# Mutational analysis of a nanobody designed against a DUF7661 protein

The target is a DUF7661 domain-containing protein from Gammaproteobacteria.

Target sequence: MKFDIYGRKILEVVRSNGEWLALYPGSGGTKRKAEDIVIPEHLSEDELEEYIADVFHEWATPERSEVRRV

Starting nanobody, numbered sequentially along the chain: DVQLVESGGGLVQPGGSLRLSCAYSGSVSRPYVADWYRQAPGKERELVAGIVDFRRSGADSTNYADSVKGRFTISRDSAKNTVYLQMNSLKPEDTAVYYCNAPAKTSSGVSRYWGQGTQVTVSS

The predicted pose of the binder on its target:
Amino acid sequence: MKFDIYGRKILEVVRSNGEWLALYPGSGGTKRKAEDIVIPEHLSEDELEEYIADVFHEWATPERSEVRRV
Amino acid sequence: DVQLVESGGGLVQPGGSLRLSCAYSGSVSRPYVADWYRQAPGKERELVAGIVDFRRSGADSTNYADSVKGRFTISRDSAKNTVYLQMNSLKPEDTAVYYCNAPAKTSSGVSRYWGQGTQVTVSS
């Protein structure tokens, strides 16, 4: 699943081996590990949006004030 | 730099109680995240309890392994940058090294940090 973070970046989050993997698009259609977030394994899917919003809260602007699943 | 220090471990009888503490230094992350893991000899490290303190909602999210639900309680004191694990009704099966873990920001990104661990031994 993918999250639009305050209109600044798109983060992909995947459940794998009991963990949450956070990924950004890389060159050539490859994906790379996001190094600016660590997602606790115990978070539910319903908690991801709020967690991501809190981690990146400094990216918010009056015009782009939300993290959205896309 | 980030340091995590666990304390409060020891030897207790079955049915006893212990309170573990995890204090950390360095930049306070947002949201606050602190997790307790344990590892018994010859076993894989396992999640025991975790807490996330969401700033937007002001609510804590807690999670527990099934084996400790109703016996263990995770909590935090934001004024002291400390997370606690209250362990009640301890059983021999709870014997392990307990580690706290938290994400923290560095100049190169966000990484998971682990403490040195504290030994909990439950034996008659």

All structures and binding outcomes described here are computational predictions rather than measurements.

## 1. Arg55 to Pro, Pro103 to Ile and Lys105 to Arg

In the starting design, Arg55 of CDR2 makes a backbone hydrogen bond to target Asp54. In CDR3, Pro103 rests against target Val38, and Lys105 has no consistent partner. With all three mutated, the variant scores above the starting design and becomes the template for further mutations.

Pro55 lies against target Asp54, Ile103 reaches both target Val38 and Pro40, and Arg105 hydrogen-bonds to the backbone of target Val55. In CDR1, Tyr32 takes over the contacts with target Asp54 and Val55 as Pro31 withdraws from the interface. Wider nonpolar coverage and the added hydrogen bond may both help, but no single mutation can be credited.

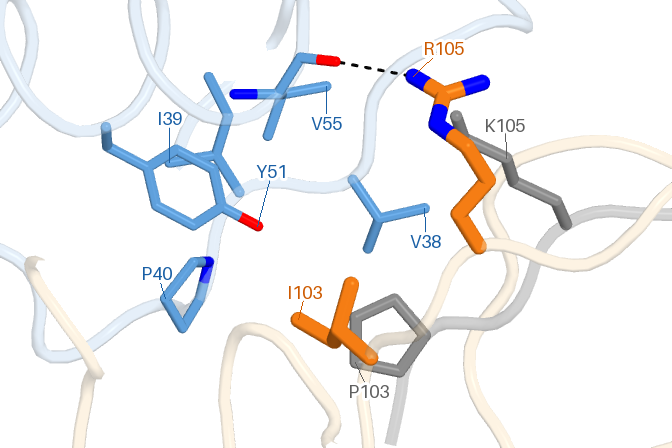
Pro103 to Ile and Lys105 to Arg near target Val38, Pro40 and Val55, with old side chains in gray, new ones in orange and target residues in blue. The close-ups each come from a single predicted structure, whose polar contacts are dashed; the text goes by what most predictions agree on, which may be fewer bonds.

## 2. Val52 to Ser

Val52 of CDR2 sits against target Leu43 and Tyr51. With serine in its place, computed binding goes down sharply, and valine is retained.

Ser52 loses both partners and only grazes target His42. Val33 also loses target Tyr51, and new contacts from Tyr32 and Phe54 do not compensate. A small hydroxyl side chain is probably a poor cover for this hydrophobic patch.

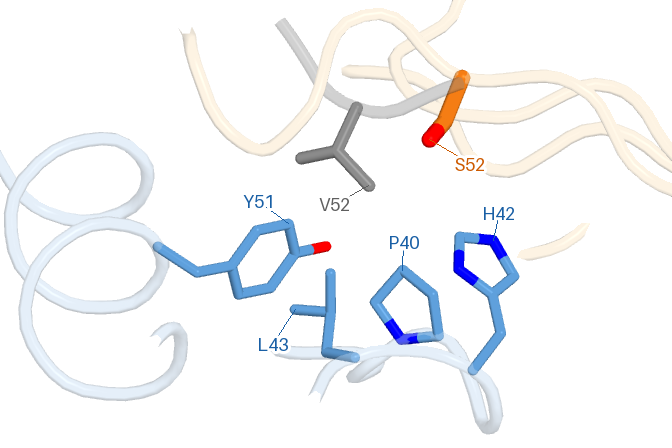
Val52 to Ser beside target His42, Leu43 and Tyr51.

## 3. Tyr32 to Trp, Val33 to Leu and Arg56 to Asp

Tyr32 contacts target Asp54 and Val55, Val33 contacts target Pro40 and Tyr51, and Arg56 of CDR2 brushes target Glu50 and Ala53. The variant is far less likely to bind, by the model, and is discarded.

It cannot be placed reliably on the target, so its contacts offer no explanation. Crowding in CDR1 is possible, as is repulsion between Asp56 and the acidic target helix.

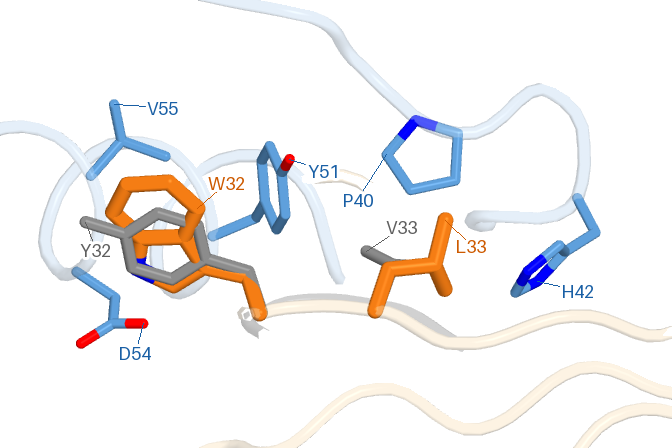
Tyr32 to Trp and Val33 to Leu, with target Pro40, Tyr51, Asp54 and Val55.

## 4. Tyr32 to Ile, Asp35 to Asn and Ser111 to Leu

Here Tyr32, the partner of target Asp54 and Val55, is mutated along with Asp35 of CDR1, which hydrogen-bonds to target His42, and Ser111 of CDR3, which skims target Val38. The result scores below the template, which stands.

Asn35 preserves the hydrogen bond, and Leu111 remains peripheral. Ile32 meets target Tyr51 in place of the tyrosine's partners. That shift may account for the decline, although the loss of charge at position 35 could contribute.

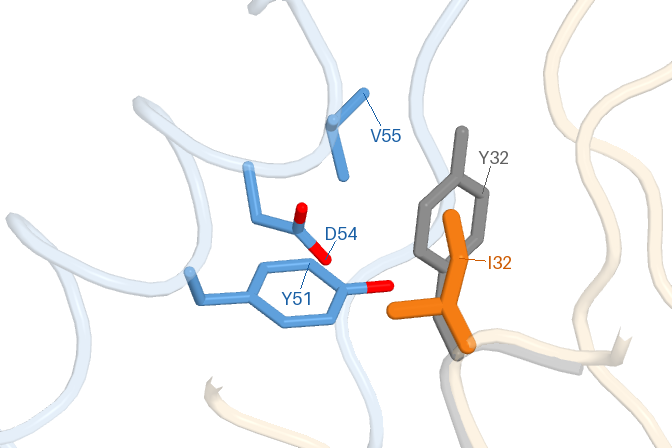
Tyr32 to Ile near target Tyr51, Asp54 and Val55.

## 5. Val33 to Leu, Asp35 to Ala and Arg56 to Tyr

In the template, Val33 bridges target Pro40 and Tyr51, Asp35 bonds to target His42, and Arg56 lightly touches target Glu50 and Ala53. This variant is expected to be a much weaker binder and is set aside.

Leu33 keeps only target Pro40, Ala35 cannot form the hydrogen bond, and Tyr56 makes slight contact with target Asp54 and His57. The losses in CDR1 seem to outweigh the gains, which include a salt bridge from Arg112 to target Glu41.

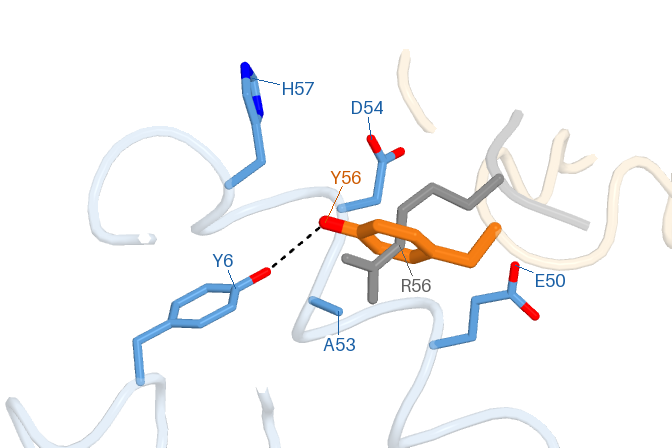
Arg56 to Tyr, with target Glu50, Ala53, Asp54 and His57.

## 6. Tyr32 to Val

Only Tyr32 changes, replacing the ring that lies against target Asp54 and Val55. Computed binding goes down steeply, so the tyrosine stays.

Val32 contacts target Tyr51 instead, and additional contacts from Arg105 and Arg112 do not rescue the variant. This isolated mutation shows that position 32 matters to the prediction, probably because a short aliphatic side chain cannot cover the surface the ring does.

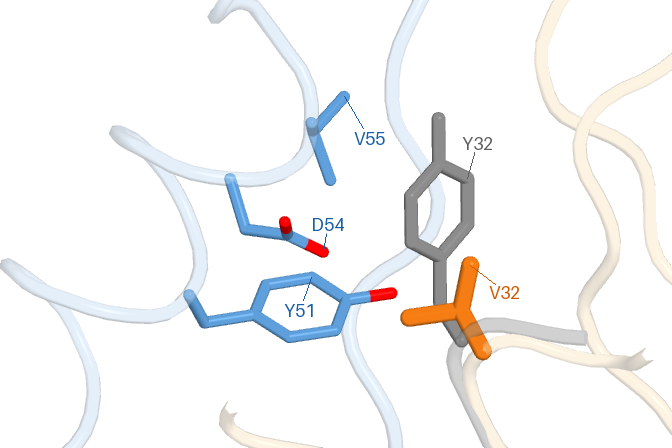
Tyr32 to Val beside target Tyr51, Asp54 and Val55.

## 7. Tyr32 to Leu, Asp35 to Ser and Gly50 to Ser

Tyr32 leans on target Asp54 and Val55, while Asp35 bonds to target His42 and Gly50 of CDR2 just reaches the same histidine. The variant scores far below the template and is not kept.

Leu32 and Ser35 retain only faint contact with the original partners. Ser50 now hydrogen-bonds to target His42, and Arg56, Arg105 and Arg112 gain interactions. These additions apparently cannot replace what Tyr32 and Asp35 provide.

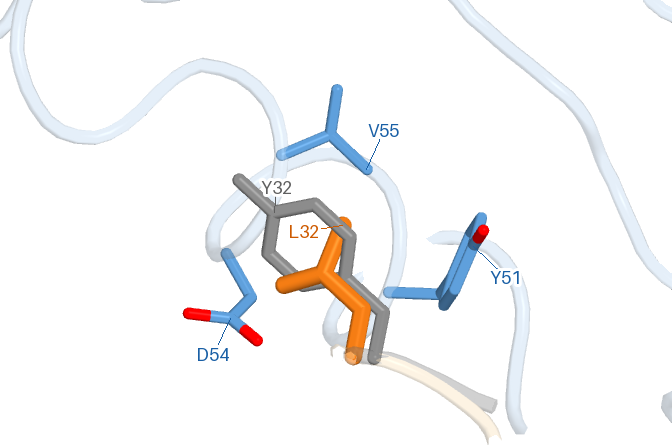
Tyr32 to Leu, shown with target Tyr51, Asp54 and Val55.

## 8. Arg112 to Leu

Arg112 of CDR3 lies loosely along target Val38, Ile39 and Pro40. With leucine here, the design is less likely to bind, by the model, and arginine is retained.

Leu112 sits more firmly against target Val38, but framework Tyr37 loses its hydrogen bond to target Glu41. A positive charge may be useful near this acidic target loop even without a persistent salt bridge.

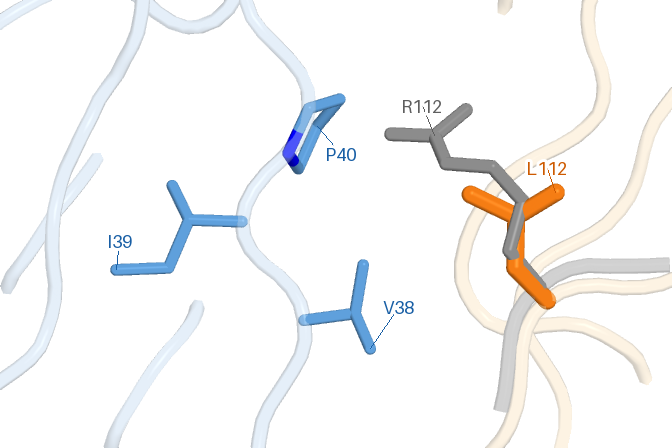
Arg112 to Leu alongside target Val38, Ile39 and Pro40.

## 9. Tyr32 to Trp, Val52 to Leu and Arg56 to Leu

These mutations affect Tyr32 at target Asp54 and Val55, Val52 at target Leu43 and Tyr51, and Arg56 at the edge of target Glu50 and Ala53. A much weaker binder is expected, and the template is unchanged.

Leu52 keeps the valine's partners, Trp32 moves to target Tyr51, and Leu56 meets target Asp54 and His57. Val33 loses target Tyr51, and Ser57 loses its backbone hydrogen bond to target Glu50. Added bulk may displace neighboring residues, and aromatic character at position 32 does not appear sufficient here.

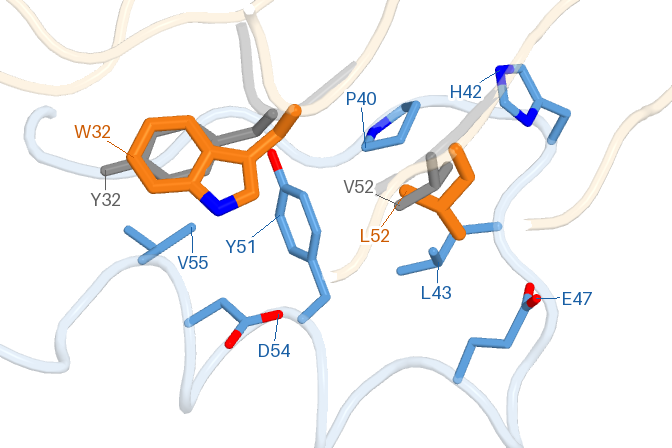
Val52 to Leu and Tyr32 to Trp, with target Leu43, Tyr51, Asp54 and Val55.

## 10. Ser111 to Asp

Ser111 makes only glancing contact with target Val38. Aspartate leaves computed binding essentially unchanged and is not adopted.

Asp111 is equally peripheral, which probably explains why a negative charge is tolerated here against an acidic target.

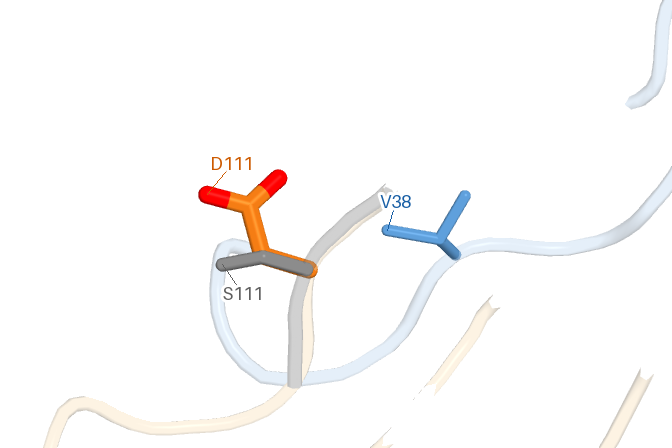
Ser111 to Asp near target Val38.

## 11. Gly50 to Tyr, Phe54 to Asn and Ser111 to Leu

Gly50 and Ser111 have marginal contacts with target His42 and Val38, respectively, whereas Phe54 of CDR2 spans target Glu47, Glu50 and Tyr51. The combination scores below the template and is dropped.

Tyr50 contacts target His42 and Leu43 and hydrogen-bonds to target Glu47, while Leu111 stays marginal. Asn54 bonds to target Glu50 but loses the ring's other partners. Val52 loses target Leu43, Ser57 loses its bonds to target Glu50, and binder Asp53 approaches the like-charged target Asp54. The rearrangement of CDR2 seems to cost more than the new bonds return.

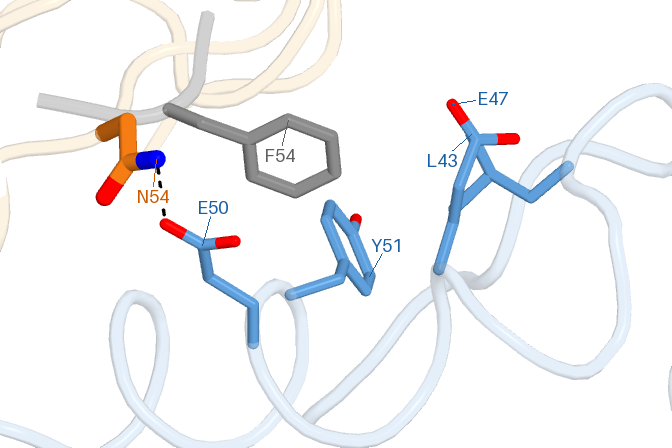
Phe54 to Asn, with target Glu47, Glu50 and Tyr51.

## 12. Gly50 to Tyr, Pro55 to Arg and Ile103 to Arg

Gly50 grazes target His42, Pro55 rests against target Asp54, and Ile103 covers target Val38 and Pro40. Computed binding goes down greatly when all three are replaced, and the template is kept.

No dependable arrangement of the complex emerges. A charged arginine would plausibly suit the nonpolar site of Ile103 poorly, but its effect cannot be separated from the others.

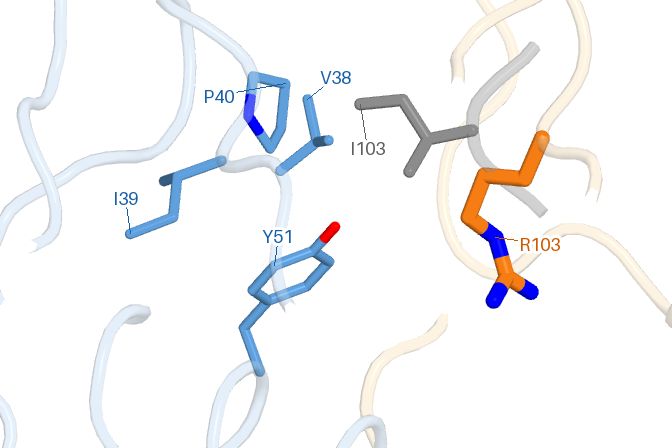
Ile103 to Arg near target Val38, Ile39, Pro40 and Tyr51, with the variant superimposed on the template's pose.

## 13. Asp35 to Asn, Phe54 to Tyr and Ile103 to Met

These chemically conservative mutations involve Asp35 at target His42, Phe54 at target Glu47, Glu50 and Tyr51, and Ile103 at target Val38 and Pro40. By the model, the variant is much less likely to bind, and it goes no further.

Its position on the target is too uncertain for contacts to explain the result. Small changes at several interface sites may add up.

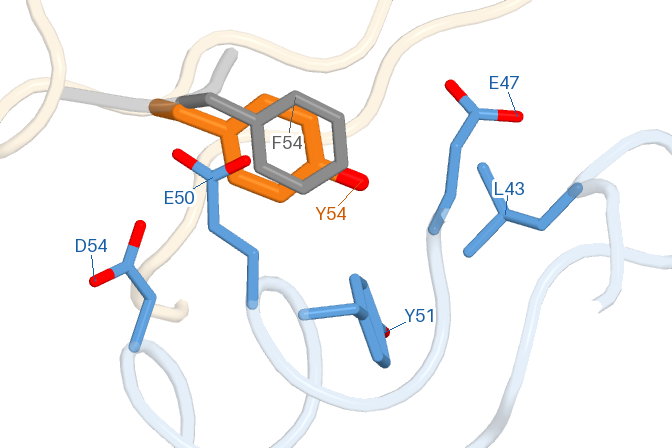
Phe54 to Tyr beside target Glu47, Glu50 and Tyr51.

## 14. Tyr32 to Asn, Phe54 to Asn and Arg56 to Phe

Tyr32 and Phe54 together line the target helix from Glu47 to Val55, with Arg56 loosely adjoining target Glu50 and Ala53. The variant scores far below the template and is discarded.

The model finds no convincing binding mode. Losing both native rings is a plausible cause, though the mutation at position 56 may contribute.

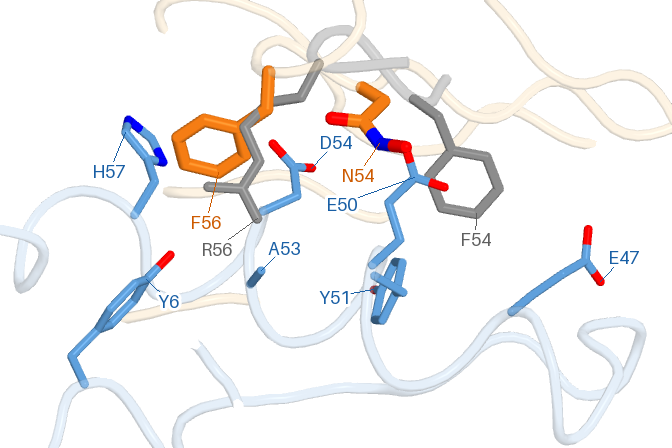
Phe54 to Asn and Arg56 to Phe, with target Glu47, Glu50, Tyr51 and Ala53.

## 15. Pro31 to Ile

Pro31 of CDR1 has no stable target contact in the template. With isoleucine, the design is expected to be a stronger binder, and it becomes the new template.

Ile31 also stays clear of the target. However, Arg30 gains a salt bridge to target Asp54, and Tyr32 adds target Tyr51 to its partners. The effect is probably indirect: removing proline's backbone constraint may let the loop position its neighbors better.

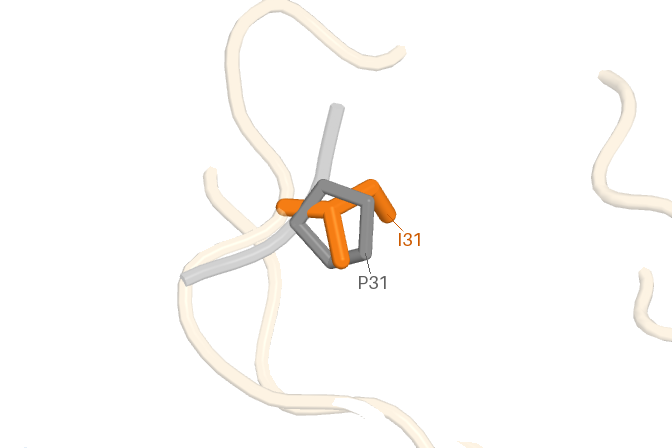
Pro31 to Ile, with no target residue close enough to be drawn.

## 16. Ser108 to Gly, Gly109 to Arg and Arg112 to Gln

In CDR3, Ser108 and Gly109 have no lasting target contacts, and Arg112 skirts target Val38, Ile39 and Pro40. Computed binding goes down from that of the Ile31 template, which is retained.

Gly108 and Arg109 find no partners. Gln112 settles against target Val38, while Tyr32 loses target Tyr51. As with leucine, closer contact at position 112 accompanies a poorer prediction, consistent with a role for the arginine, though the other mutations may alter the loop.

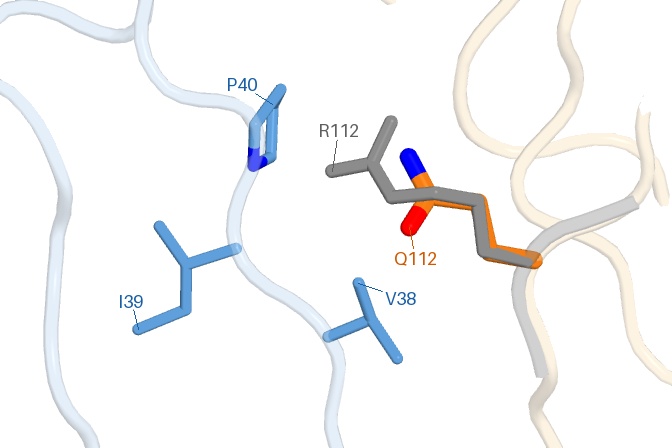
Arg112 to Gln alongside target Val38, Ile39 and Pro40.

## 17. Val52 to Ile

Val52, against target Leu43 and Tyr51, is lengthened by one carbon. The variant scores about level with the template, so valine remains.

Ile52 keeps target Leu43 and trades target Tyr51 for His42, with which Asp35 also makes closer contact. Unlike serine, isoleucine preserves a branched hydrophobic side chain, which may be the main requirement here.

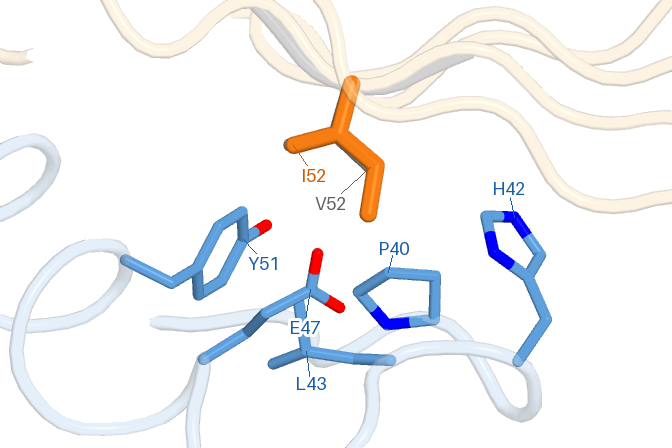
Val52 to Ile beside target His42, Leu43 and Tyr51.

## 18. Val33 to Ser, Val52 to Ile and Ser107 to Gly

Val33 touches target Pro40 and Tyr51, Val52 touches target Leu43 and Tyr51, and Ser107 of CDR3 has no regular partner. This variant is expected to be a weaker binder and is not carried forward.

Ile52 spreads across target Pro40, His42, Leu43 and Tyr51, but Ser33 keeps only target Pro40. Because Ile52 alone is neutral and Gly107 stays off the interface, the loss of Val33 is the likeliest cause.

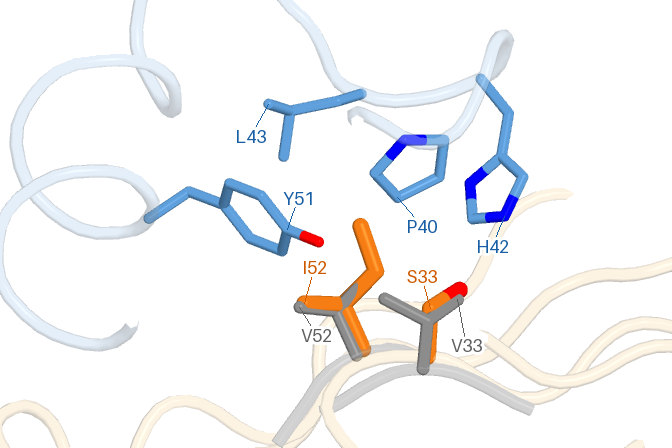
Val52 to Ile and Val33 to Ser, with target Pro40, His42, Leu43 and Tyr51.

## 19. Ser111 to Gly

This mutation removes the side chain of Ser111, on the fringe of target Val38. The variant is about as likely to bind as the template, by the model, and serine is kept.

Gly111 maintains the same slight contact. Together with the aspartate result, this suggests that the side chain contributes little.

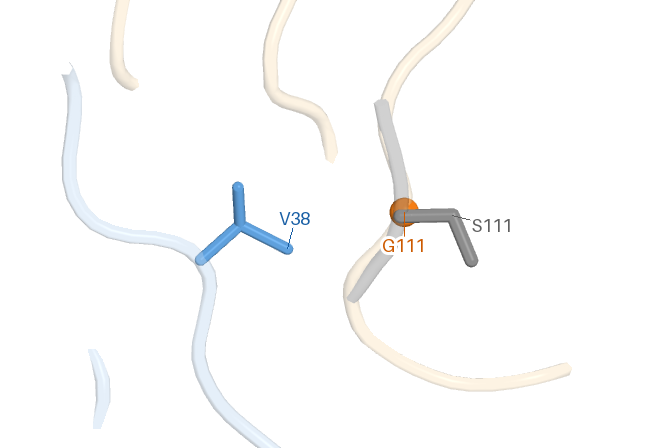
Ser111 to Gly near target Val38.

## The final design and what the predictions favor

The best design is variant 15, which carries Pro31 to Ile, Arg55 to Pro, Pro103 to Ile and Lys105 to Arg. It scores far above the starting design, and its predicted interface is of moderate confidence.

Final sequence: DVQLVESGGGLVQPGGSLRLSCAYSGSVSRIYVADWYRQAPGKERELVAGIVDFPRSGADSTNYADSVKGRFTISRDSAKNTVYLQMNSLKPEDTAVYYCNAIARTSSGVSRYWGQGTQVTVSS

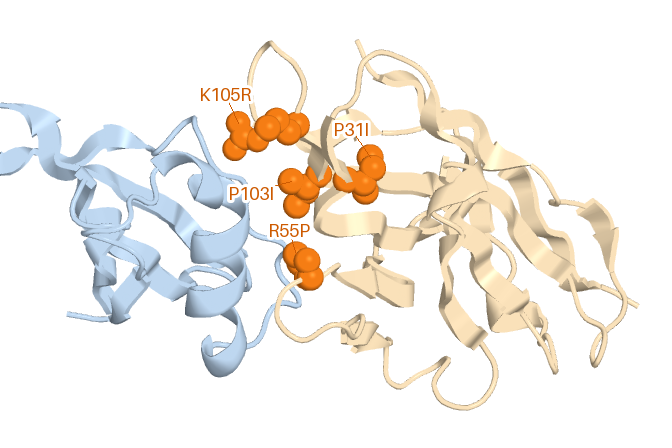
The final complex, with the target in pale blue, the binder in pale orange and side chains that differ from the start as orange spheres.

The predictions favor close nonpolar coverage of target Tyr51 and its surroundings. The clearest preferences are for tyrosine at binder position 32 and valine or isoleucine at 52. Val33, Phe54 and Ile103 complete this surface, although the evidence for them comes from combined mutations. Isoleucine is preferred to proline at 31, apparently through its effect on the loop.

Polar contacts surround this core. Binder Arg30 pairs with target Asp54, Asp35 with target His42, Tyr37 with target Glu41, Ser57 with target Glu50, Ser61 with target Glu47, and Arg105 with the backbone of target Val55. Arginine is also favored at 112, whereas position 111 tolerates aspartate or glycine.

The predictions argue against replacing Tyr32, putting small polar residues at 33, 52 or 54, and enlarging several core side chains at once. Against this target, extra contacts generally fail to make up for disturbing those already in the core.